# Fitting a minibinder to the strands of a polymerase V subunit

An exposed stretch of beta structure poses a mixed chemical problem: backbone groups need hydrogen-bond partners, while nearby oily side chains need cover from water. Here the surface belongs to the autoproteolytic subunit of translesion error-prone DNA polymerase V from Alphaproteobacteria.

Target sequence: MARGGARTGAGRPKGTGKYGEKTITVRIPASMDDAVKDFVENQGWQIPLYASKVAAGSPCWGDDHVGDTLNLSECLVRDPAKTFCVQAFGDSMINAGIEPDDILVVDSGLEAKNGNIVVAAVDGDLTVKRLHKTKNALSLMPENDNYRPIEIGADTGFQIWGVVTRIIKAAV

Starting 77-residue minibinder: SLRPRRYRMYFRTPDMIPWVGEIELKGKFKNYEEVPEEEKKLVEKKAEEFFKKFGFKVSFEKLKKHVHFKNLDEEEQ

Modelled complex:
């Protein structure tokens, strides 16, 4: 194991070169030494997972994690550098299970495909809709019969900001 | 009212509320129109940093009407 340089202070990461990059020294409360080191090592908190069934696969998005702990950030976010969140507002997507105040995890690094729920800018305004994309048509579909589709034409200022990959709801 | 306050900056649109980030501004206000001219450059810069981070090509002029602030130094629901 490579060891760090001569930098001083409690709570610095182990060893120069451990992370494959330049590091810095920071000052932290001495009582937080282990907590900070663990956070850097794990990129988050590991939460106990009390599950006895294996047949259902991973409780996270996809089947990437099976075990006795769960890193919620890794469960919810594939690529932090390309991910942002929005809070849902209004009810145009209610039949897709998106309700007001839900938090939507949006991945800007995914290529949007027909049937994805996307966050998009349309003529400078922002919306969340289901993408309808065929060889003959491009439109943004509400998931509520009280709203009309948005048709995307050649002179429409249209950009997909990302694909909605998670819907986070407060249970109470 | 001229003291710095910490705000959460966001766009409030019909379908969603993207949170842009935290900004420190002098004065007390809730939306972009209320921001003094000397502070408006800070707001525009913050929004453009958000757009640039994700490669978003959108006019701040179109979105500025949606900019709102939540004061982080006061208790709110």
């Amino acid at each position: 194991m490579a060891r760090g340089g001569a930098r001083t202070g409690a709570g610095r990461p182990k060893g120069t070169g451990k992370y494959g990059e330049k590091t810095i020294t920071v000052r932290i409360p001495a009582s937080m030494d282990d907590a900070v080191k663990d956070f850097v090592e794990n990129q988050g908190w590991q939460i106990p997972l009390y599950a006895s069934k294996v047949a259902a696969g991973s409780p996270c998005w996809g089947d990437d994690h099976v075990g006795d702990t769960l890193n919620l950030s890794e469960c919810l976010v594939r690529d932090p550098a390309k991910t942002f969140c929005v809070q849902a507002f209004g009810d145009s997507m209610i039949n897709a299970g998106i309700e007001p105040d839900d938090i939507l995890v949006v991945d800007s690094g995914l290529e949007a495909k027909n049937g994805n729920i996307v966050v998009a800018a349309v003529d400078g305004d922002l919306t969340v809709k289901r993408l309808h994309k065929t060889k003959n048509a491009l439109s943004l579909m509400p998931e509520n019969d009280n709203y009309r589709p948005i048709e995307i034409g050649a002179d429409t200022g249209f950009q997909i900001w990302g694909v909605v990959t998670r819907i986070i709801k407060a249970a109470v | 009212s001229l003291r710095p306050r910490r705000y959460r900056m966001y766009f409030r649109t019909p379908d969603m509320i993207p949170w842009v980030g935290e900004i420190e501004l002098k004065g007390k206000f809730k939306n972009y129109e209320e921001v003094p001219e000397e502070e408006k450059k800070l707001v525009e810069k913050k929004a453009e940093e958000f757009f640039k981070k994700f490669g978003f090509k959108v006019s701040f002029e179109k979105l500025k009407k949606h900019v709102h602030f939540k004061n982080l130094d006061e208790e709110e629901q």

Nothing here is measured; every structure and outcome is computed. Each candidate is made from, and compared with, the best design so far, the incumbent. Below, residues numbered up to 77 are the binder's, and higher numbers are the target's.

## Candidate 1

Problem: Binder Met16, on the second strand, rests against target Val86, Val119, Leu126 and Thr127. With phenylalanine in place of Met16, is binding tighter or looser?

Solution: Looser, by prediction, so the starting design stays. No reliable pose emerges. A rigid ring may fit these particular surroundings less easily than flexible methionine.

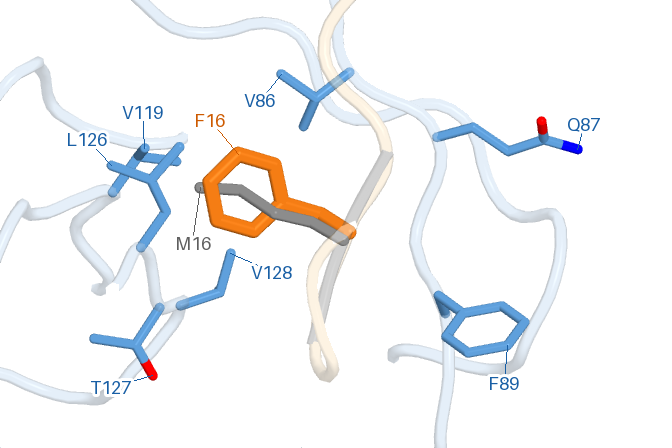
Phenylalanine (new, orange) in place of Met16 (old, gray), with target Val86, Val119 and Leu126 (blue). Only one of the repeated predictions is pictured each time, with dashes for its possible hydrogen bonds; some don't hold up in repeat predictions, and the text doesn't count them.

## Candidate 2

Problem: Evaluate isoleucine in place of Phe11, which grazes target Leu126, with valine in place of Met16, which lies against Val86, Val119, Leu126 and Thr127.

Solution: Predicted affinity increases, and both mutations carry forward. Val16 meets Val86, Leu126 and Val128, while Ile11 makes no lasting contact. Valine's preference for strands may help.

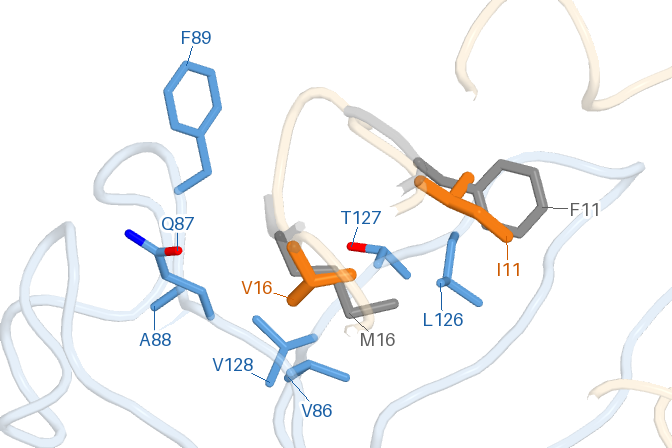
Valine at 16 and isoleucine at 11, with target Val86, Leu126 and Val128.

## Candidate 3

Problem: Ile11 has no steady target partner. Does phenylalanine in place of Ile11 hurt binding?

Solution: No, it is predicted to be essentially neutral, and the incumbent keeps Ile11. The restored ring only brushes Leu126. This points to Val16 as the source of the previous gain.

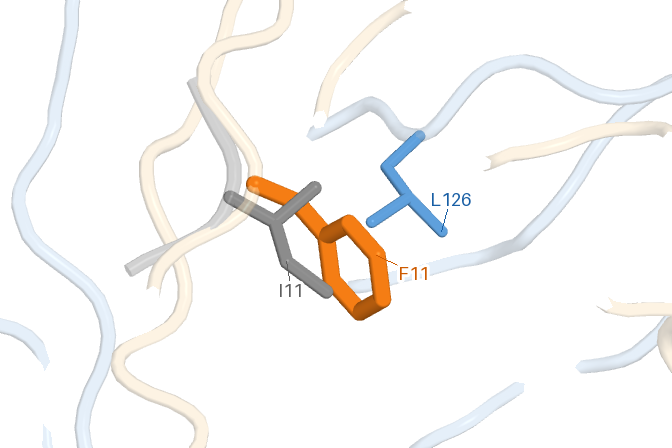
Phenylalanine in place of Ile11, with target Leu126.

## Candidate 4

Problem: Lys53 skims target Ala81, while Lys57 touches Gln159 and hydrogen-bonds to it through the binder backbone. Would leucine in place of each lysine tighten or loosen the grip?

Solution: Loosen it greatly, the prediction says, leaving no trustworthy pose. Two charges disappear together, so neither mutation can yet take the blame.

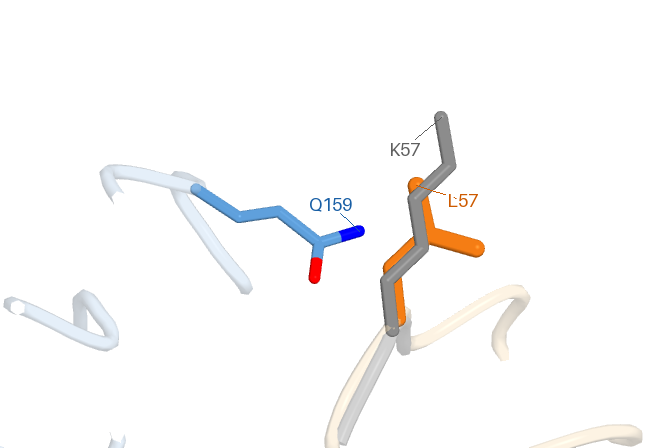
Leucine in place of Lys57, with target Gln159.

## Candidate 5

Problem: Loop residue Phe56 lies against target Phe84 and Trp161; Leu63, on the second helix, just reaches Gly124. With tyrosine in place of Phe56 and glutamate in place of Leu63, is binding tighter or looser?

Solution: Far looser than the incumbent, as computed, and the binder's placement is uncertain. Burying a hydroxyl or a charge near oily residues may be costly.

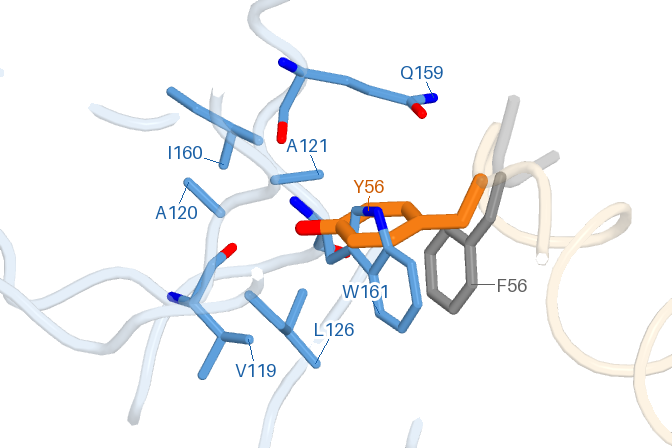
Tyrosine at 56, overlaid on the earlier design's pose, with target Gln159 and Trp161.

## Candidate 6

Problem: Thr13 contacts target Leu126, Phe54 covers Lys82, Thr83 and Phe84, and Phe56 spans Phe84 and Trp161. Evaluate serine in place of Thr13, tyrosine in place of Phe54 and isoleucine in place of Phe56.

Solution: Predicted affinity decreases. Ser13 and Tyr54 hydrogen-bond to the backbones of Leu126 and Thr83, respectively, but Ile56 keeps only Trp161, and binder Trp19 loses its backbone pairing with Cys85. The losses may outweigh the new bonds in this combination.

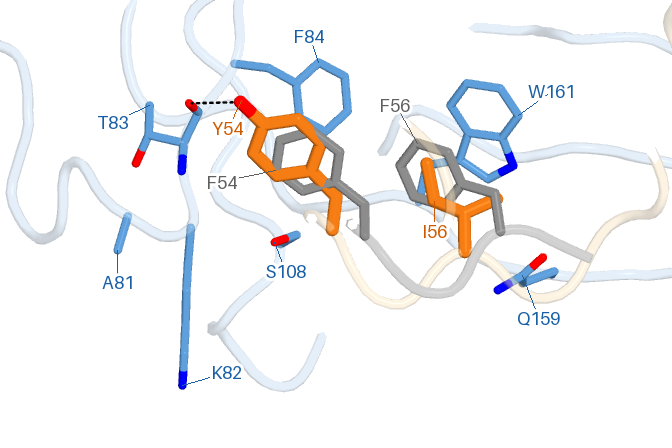
Tyrosine at 54 and isoleucine at 56, with target Thr83, Phe84 and Trp161.

## Candidate 7

Problem: Loop residue Asp15 forms a salt bridge with target Lys129 and hydrogen bonds with Thr127 and Phe89. Does methionine in place of Asp15, with tryptophan in place of Phe56 beside Phe84 and Trp161, hurt binding?

Solution: Yes, predicted binding suffers badly, with no dependable pose. Removing the charge pair could explain this, as could crowding by the larger ring.

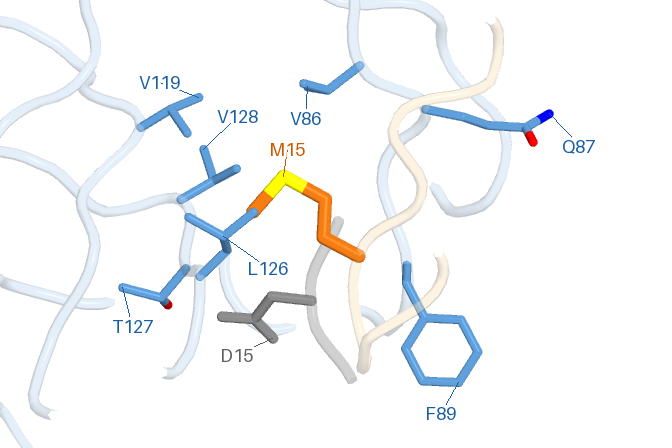
Methionine in place of Asp15, with target Phe89 and Thr127.

## Candidate 8

Problem: Lys57 touches target Gln159 and bonds to it. Would leucine in place of Lys57, alone, tighten or loosen the grip?

Solution: Neither, by prediction, and Lys57 stays. Leucine preserves both contacts, plausibly because the bond uses the binder's backbone. Candidate 4's loss therefore seems to involve leucine at 53, alone or in combination, though that position's faint contact does not explain why.

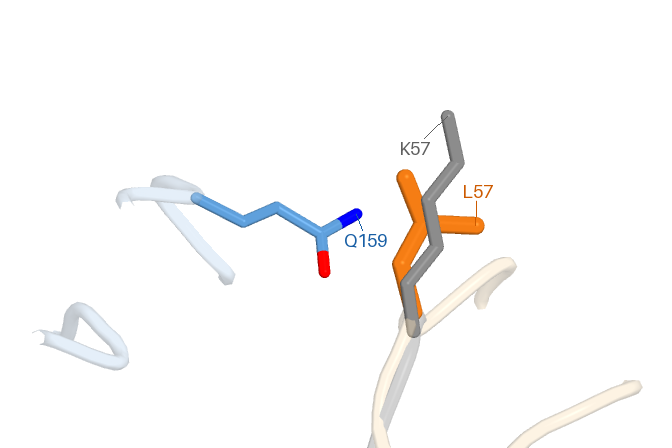
Leucine in place of Lys57, with target Gln159.

## Candidate 9

Problem: Val16 meets target Val86, Leu126 and Val128; the backbones of Trp19 and Gly55 bond to Cys85 and Gln159, respectively. With tryptophan in place of Val16, tyrosine in place of Trp19 and serine in place of Gly55, is binding tighter or looser?

Solution: Much looser, as modelled, without a credible pose. Tryptophan may be too bulky, or the loop may need glycine's backbone freedom.

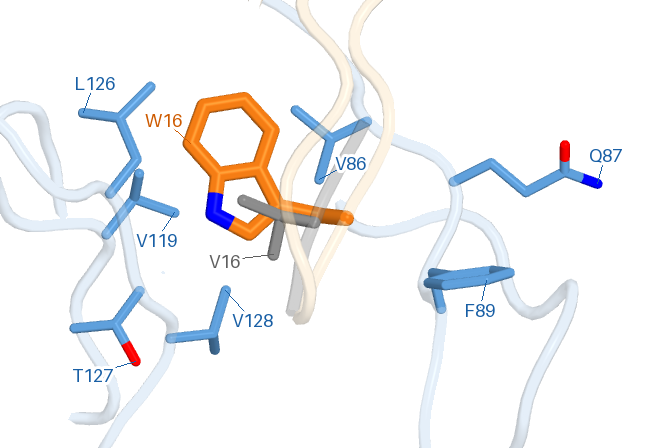
Tryptophan in place of Val16, with target Val86, Leu126 and Val128.

## Candidate 10

Problem: Ile17 pairs backbones with target Gln87 and touches Phe89, while Val16 and Phe56 cover the patches around Val86 and Trp161. Evaluate tyrosine in place of Val16, serine in place of Ile17 and glutamine in place of Phe56.

Solution: Predicted affinity falls sharply, and no clear arrangement emerges. All three mutations bring polar groups to nonpolar contacts, probably making burial less favorable.

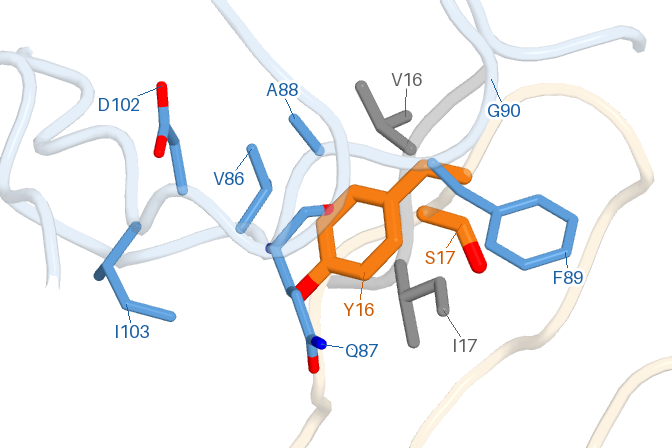
Tyrosine at 16 and serine at 17, overlaid on the earlier design's pose, with target Val86, Gln87 and Phe89.

## Candidate 11

Problem: On the first helix, Phe50 contacts target Phe84 and Phe51 grazes Trp161; nearby Phe56 touches both. Do valine in place of Phe50, proline in place of Phe51 and isoleucine in place of Phe56 hurt binding?

Solution: Yes, binding is expected to suffer, and the pose is unresolved. The aromatic cluster shrinks, and proline may disrupt the helix.

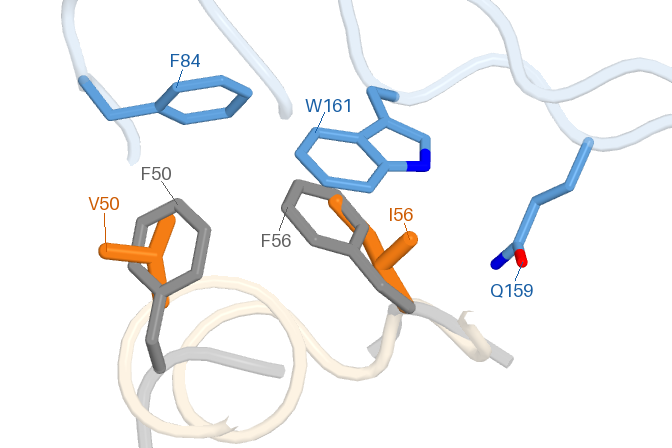
Isoleucine at 56 and valine at 50, with target Phe84 and Trp161.

## Candidate 12

Problem: Arg12 brushes target Phe89, Phe56 touches Phe84 and Trp161, and Lys57 meets Gln159. Would glutamine in place of Arg12, arginine in place of Phe56 and leucine in place of Lys57 tighten or loosen the grip?

Solution: Loosen it, by prediction, with no settled pose. Since leucine at 57 is neutral alone, a charge against the target's rings is a reasonable suspect, though Gln12 may contribute.

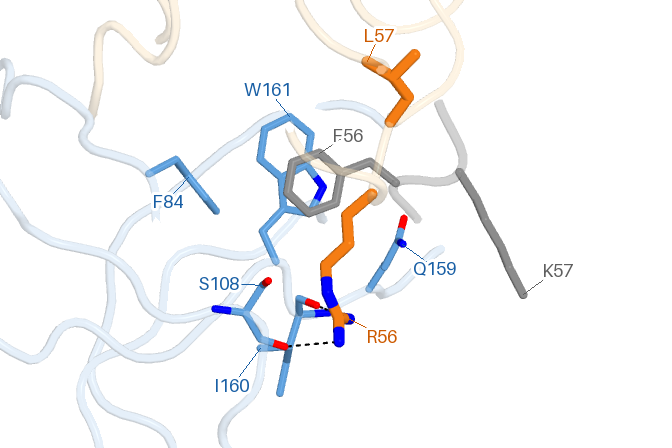
Arginine at 56 and leucine at 57, with target Phe84, Gln159 and Trp161.

## Candidate 13

Problem: Loop residue Val58 leans on target Trp161. With threonine in place of Val58, is binding tighter or looser?

Solution: Tighter, as computed, making this the incumbent. Thr58 only skims Trp161, so the contacts do not explain the gain. A hydroxyl on a similarly shaped side chain may suit the polar surroundings of Gln159.

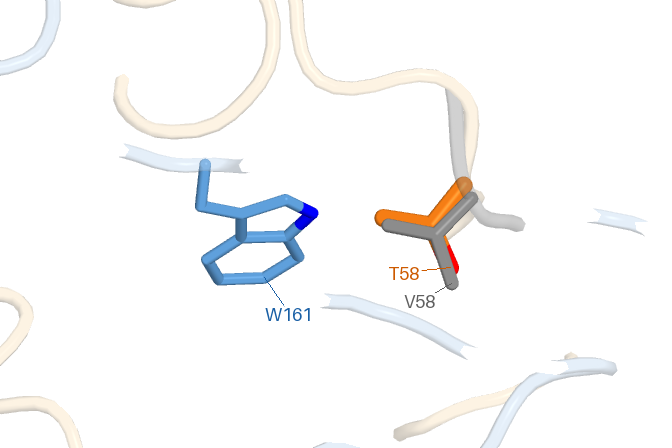
Threonine in place of Val58, with target Trp161.

## Candidate 14

Problem: Pro18, on the second strand, touches target Val86 and Leu126; Phe54 covers Lys82, Thr83 and Phe84. Evaluate leucine in place of Pro18 with tyrosine in place of Phe54.

Solution: Predicted affinity increases, and both mutations are kept. Leu18 additionally reaches Phe84 and Trp161, while Tyr54 adds a hydrogen bond to the Thr83 backbone. Either could help, although tyrosine's presence in candidate 6 shows that it guarantees no gain.

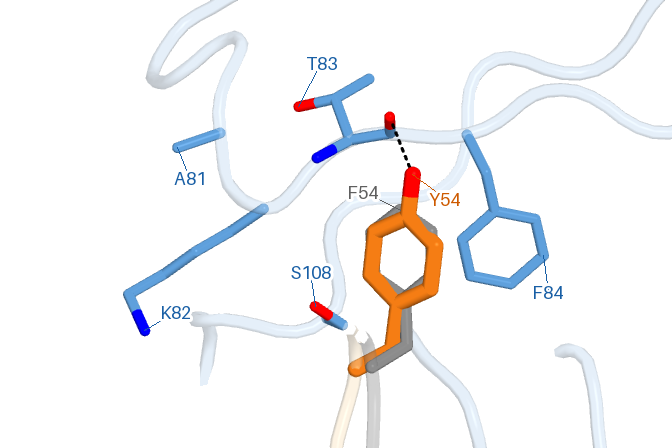
Tyrosine in place of Phe54, with target Lys82, Thr83 and Phe84.

## Candidate 15

Problem: Val16 and Leu18 share target Val86 and Leu126; Leu18 and Phe56 share Phe84 and Trp161. Do isoleucine in place of Val16, tyrosine in place of Leu18 and valine in place of Phe56 hurt binding?

Solution: Yes, modelled binding suffers. Ile16 retains valine's partners, but Tyr18 loses Leu126 and Trp161, and Val56 loses Phe84. Poorer coverage of the oily surface is a likely cause.

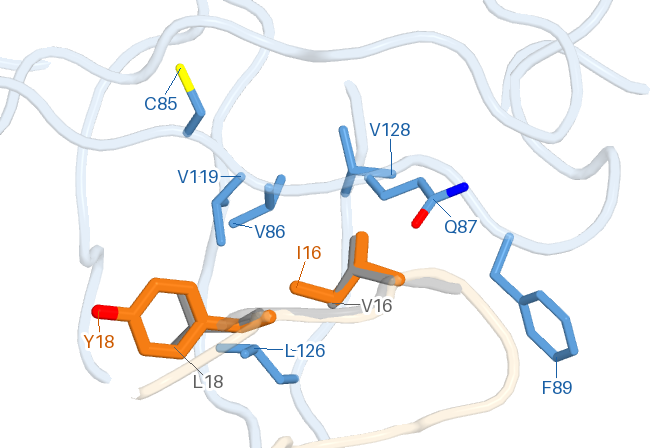
Isoleucine at 16 and tyrosine at 18, with target Val86, Leu126 and Val128.

## Candidate 16

Problem: Ile11 lacks a steady partner, Val16 meets target Val86, Leu126 and Val128, and Phe56 spans Phe84 and Trp161. Would phenylalanine in place of both Ile11 and Val16, with isoleucine in place of Phe56, tighten or loosen the grip?

Solution: Tighten it, the prediction says, and all three carry forward. Phe11 now rests on Leu126 and Trp161, Phe16 adds Val119 and Thr127, and Ile56 retains Trp161. Each appears earlier in a neutral or losing candidate, suggesting that their value depends on their neighbors, perhaps including Leu18.

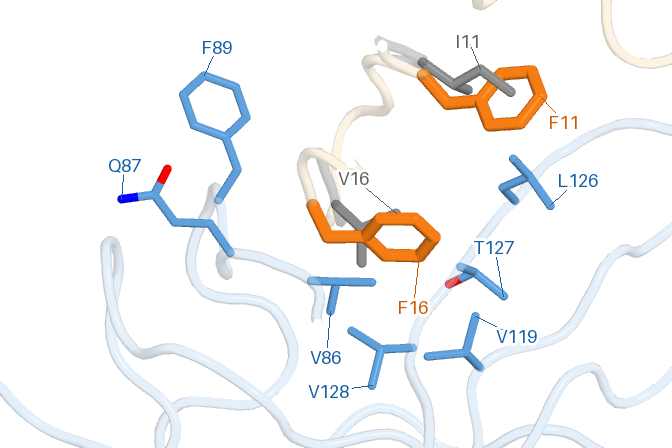
Phenylalanines at 16 and 11, with target Val86, Val119 and Leu126.

## Candidate 17

Problem: Phe51 grazes target Trp161, and Leu63 now contacts Gly124, Leu126 and Trp161. With isoleucine in place of Phe51 and lysine in place of Leu63, is binding tighter or looser?

Solution: Far looser, by prediction. Ile51 has no stable contact, Lys63 lies against Leu126 and Trp161, and binder Thr58 loses an Ala121 contact and a hydrogen bond to Trp161. A charge on this oily patch may be costly, as may losing the helix's ring.

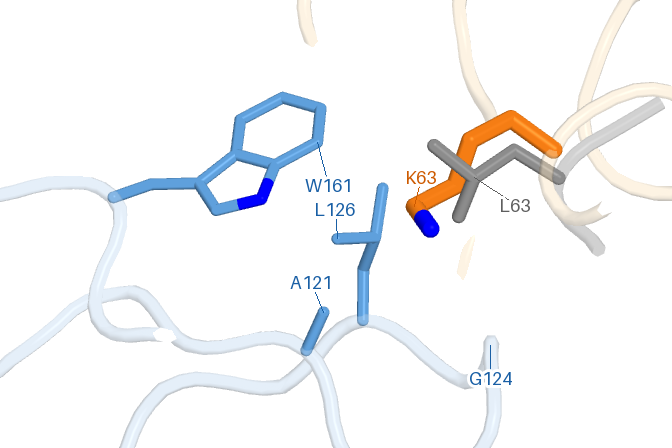
Lysine in place of Leu63, with target Gly124, Leu126 and Trp161.

## What this target wants

Candidate 16 is the best overall, with predicted binding far better than the start's.

Final sequence: SLRPRRYRMYFRTPDFILWVGEIELKGKFKNYEEVPEEEKKLVEKKAEEFFKKYGIKTSFEKLKKHVHFKNLDEEEQ

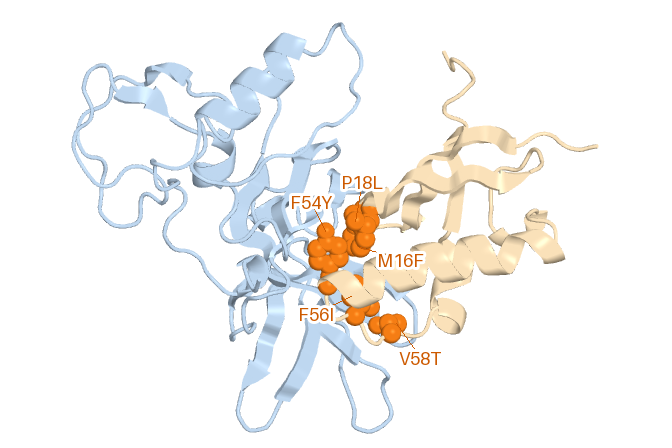
The final complex, with the target pale blue, the binder pale orange and side chains that differ from the start as orange spheres.

The predictions favor a nonpolar center, with binder Phe11, Phe16, Leu18, Phe50, Ile56 and Leu63 covering target Phe84, Val86, Leu126 and Trp161. Sizes appear interdependent: valine suits position 16 in the starting context, whereas phenylalanine is favored only alongside other mutations.

Around that center, the favored design supplies polar partners: Asp15 for target Lys129, Tyr54 for the Thr83 backbone, and Thr58 for Gln159 and Trp161. Binder Ile17, Gly55 and Lys57 bond through their backbones, and position 57 tolerates leucine.

The predictions disfavor candidates with polar or charged side chains at 56 or 63, tryptophan or tyrosine at 16, proline in the first helix, or loss of Asp15 or Lys53. These cautions come from combined mutations, so each remains an inference.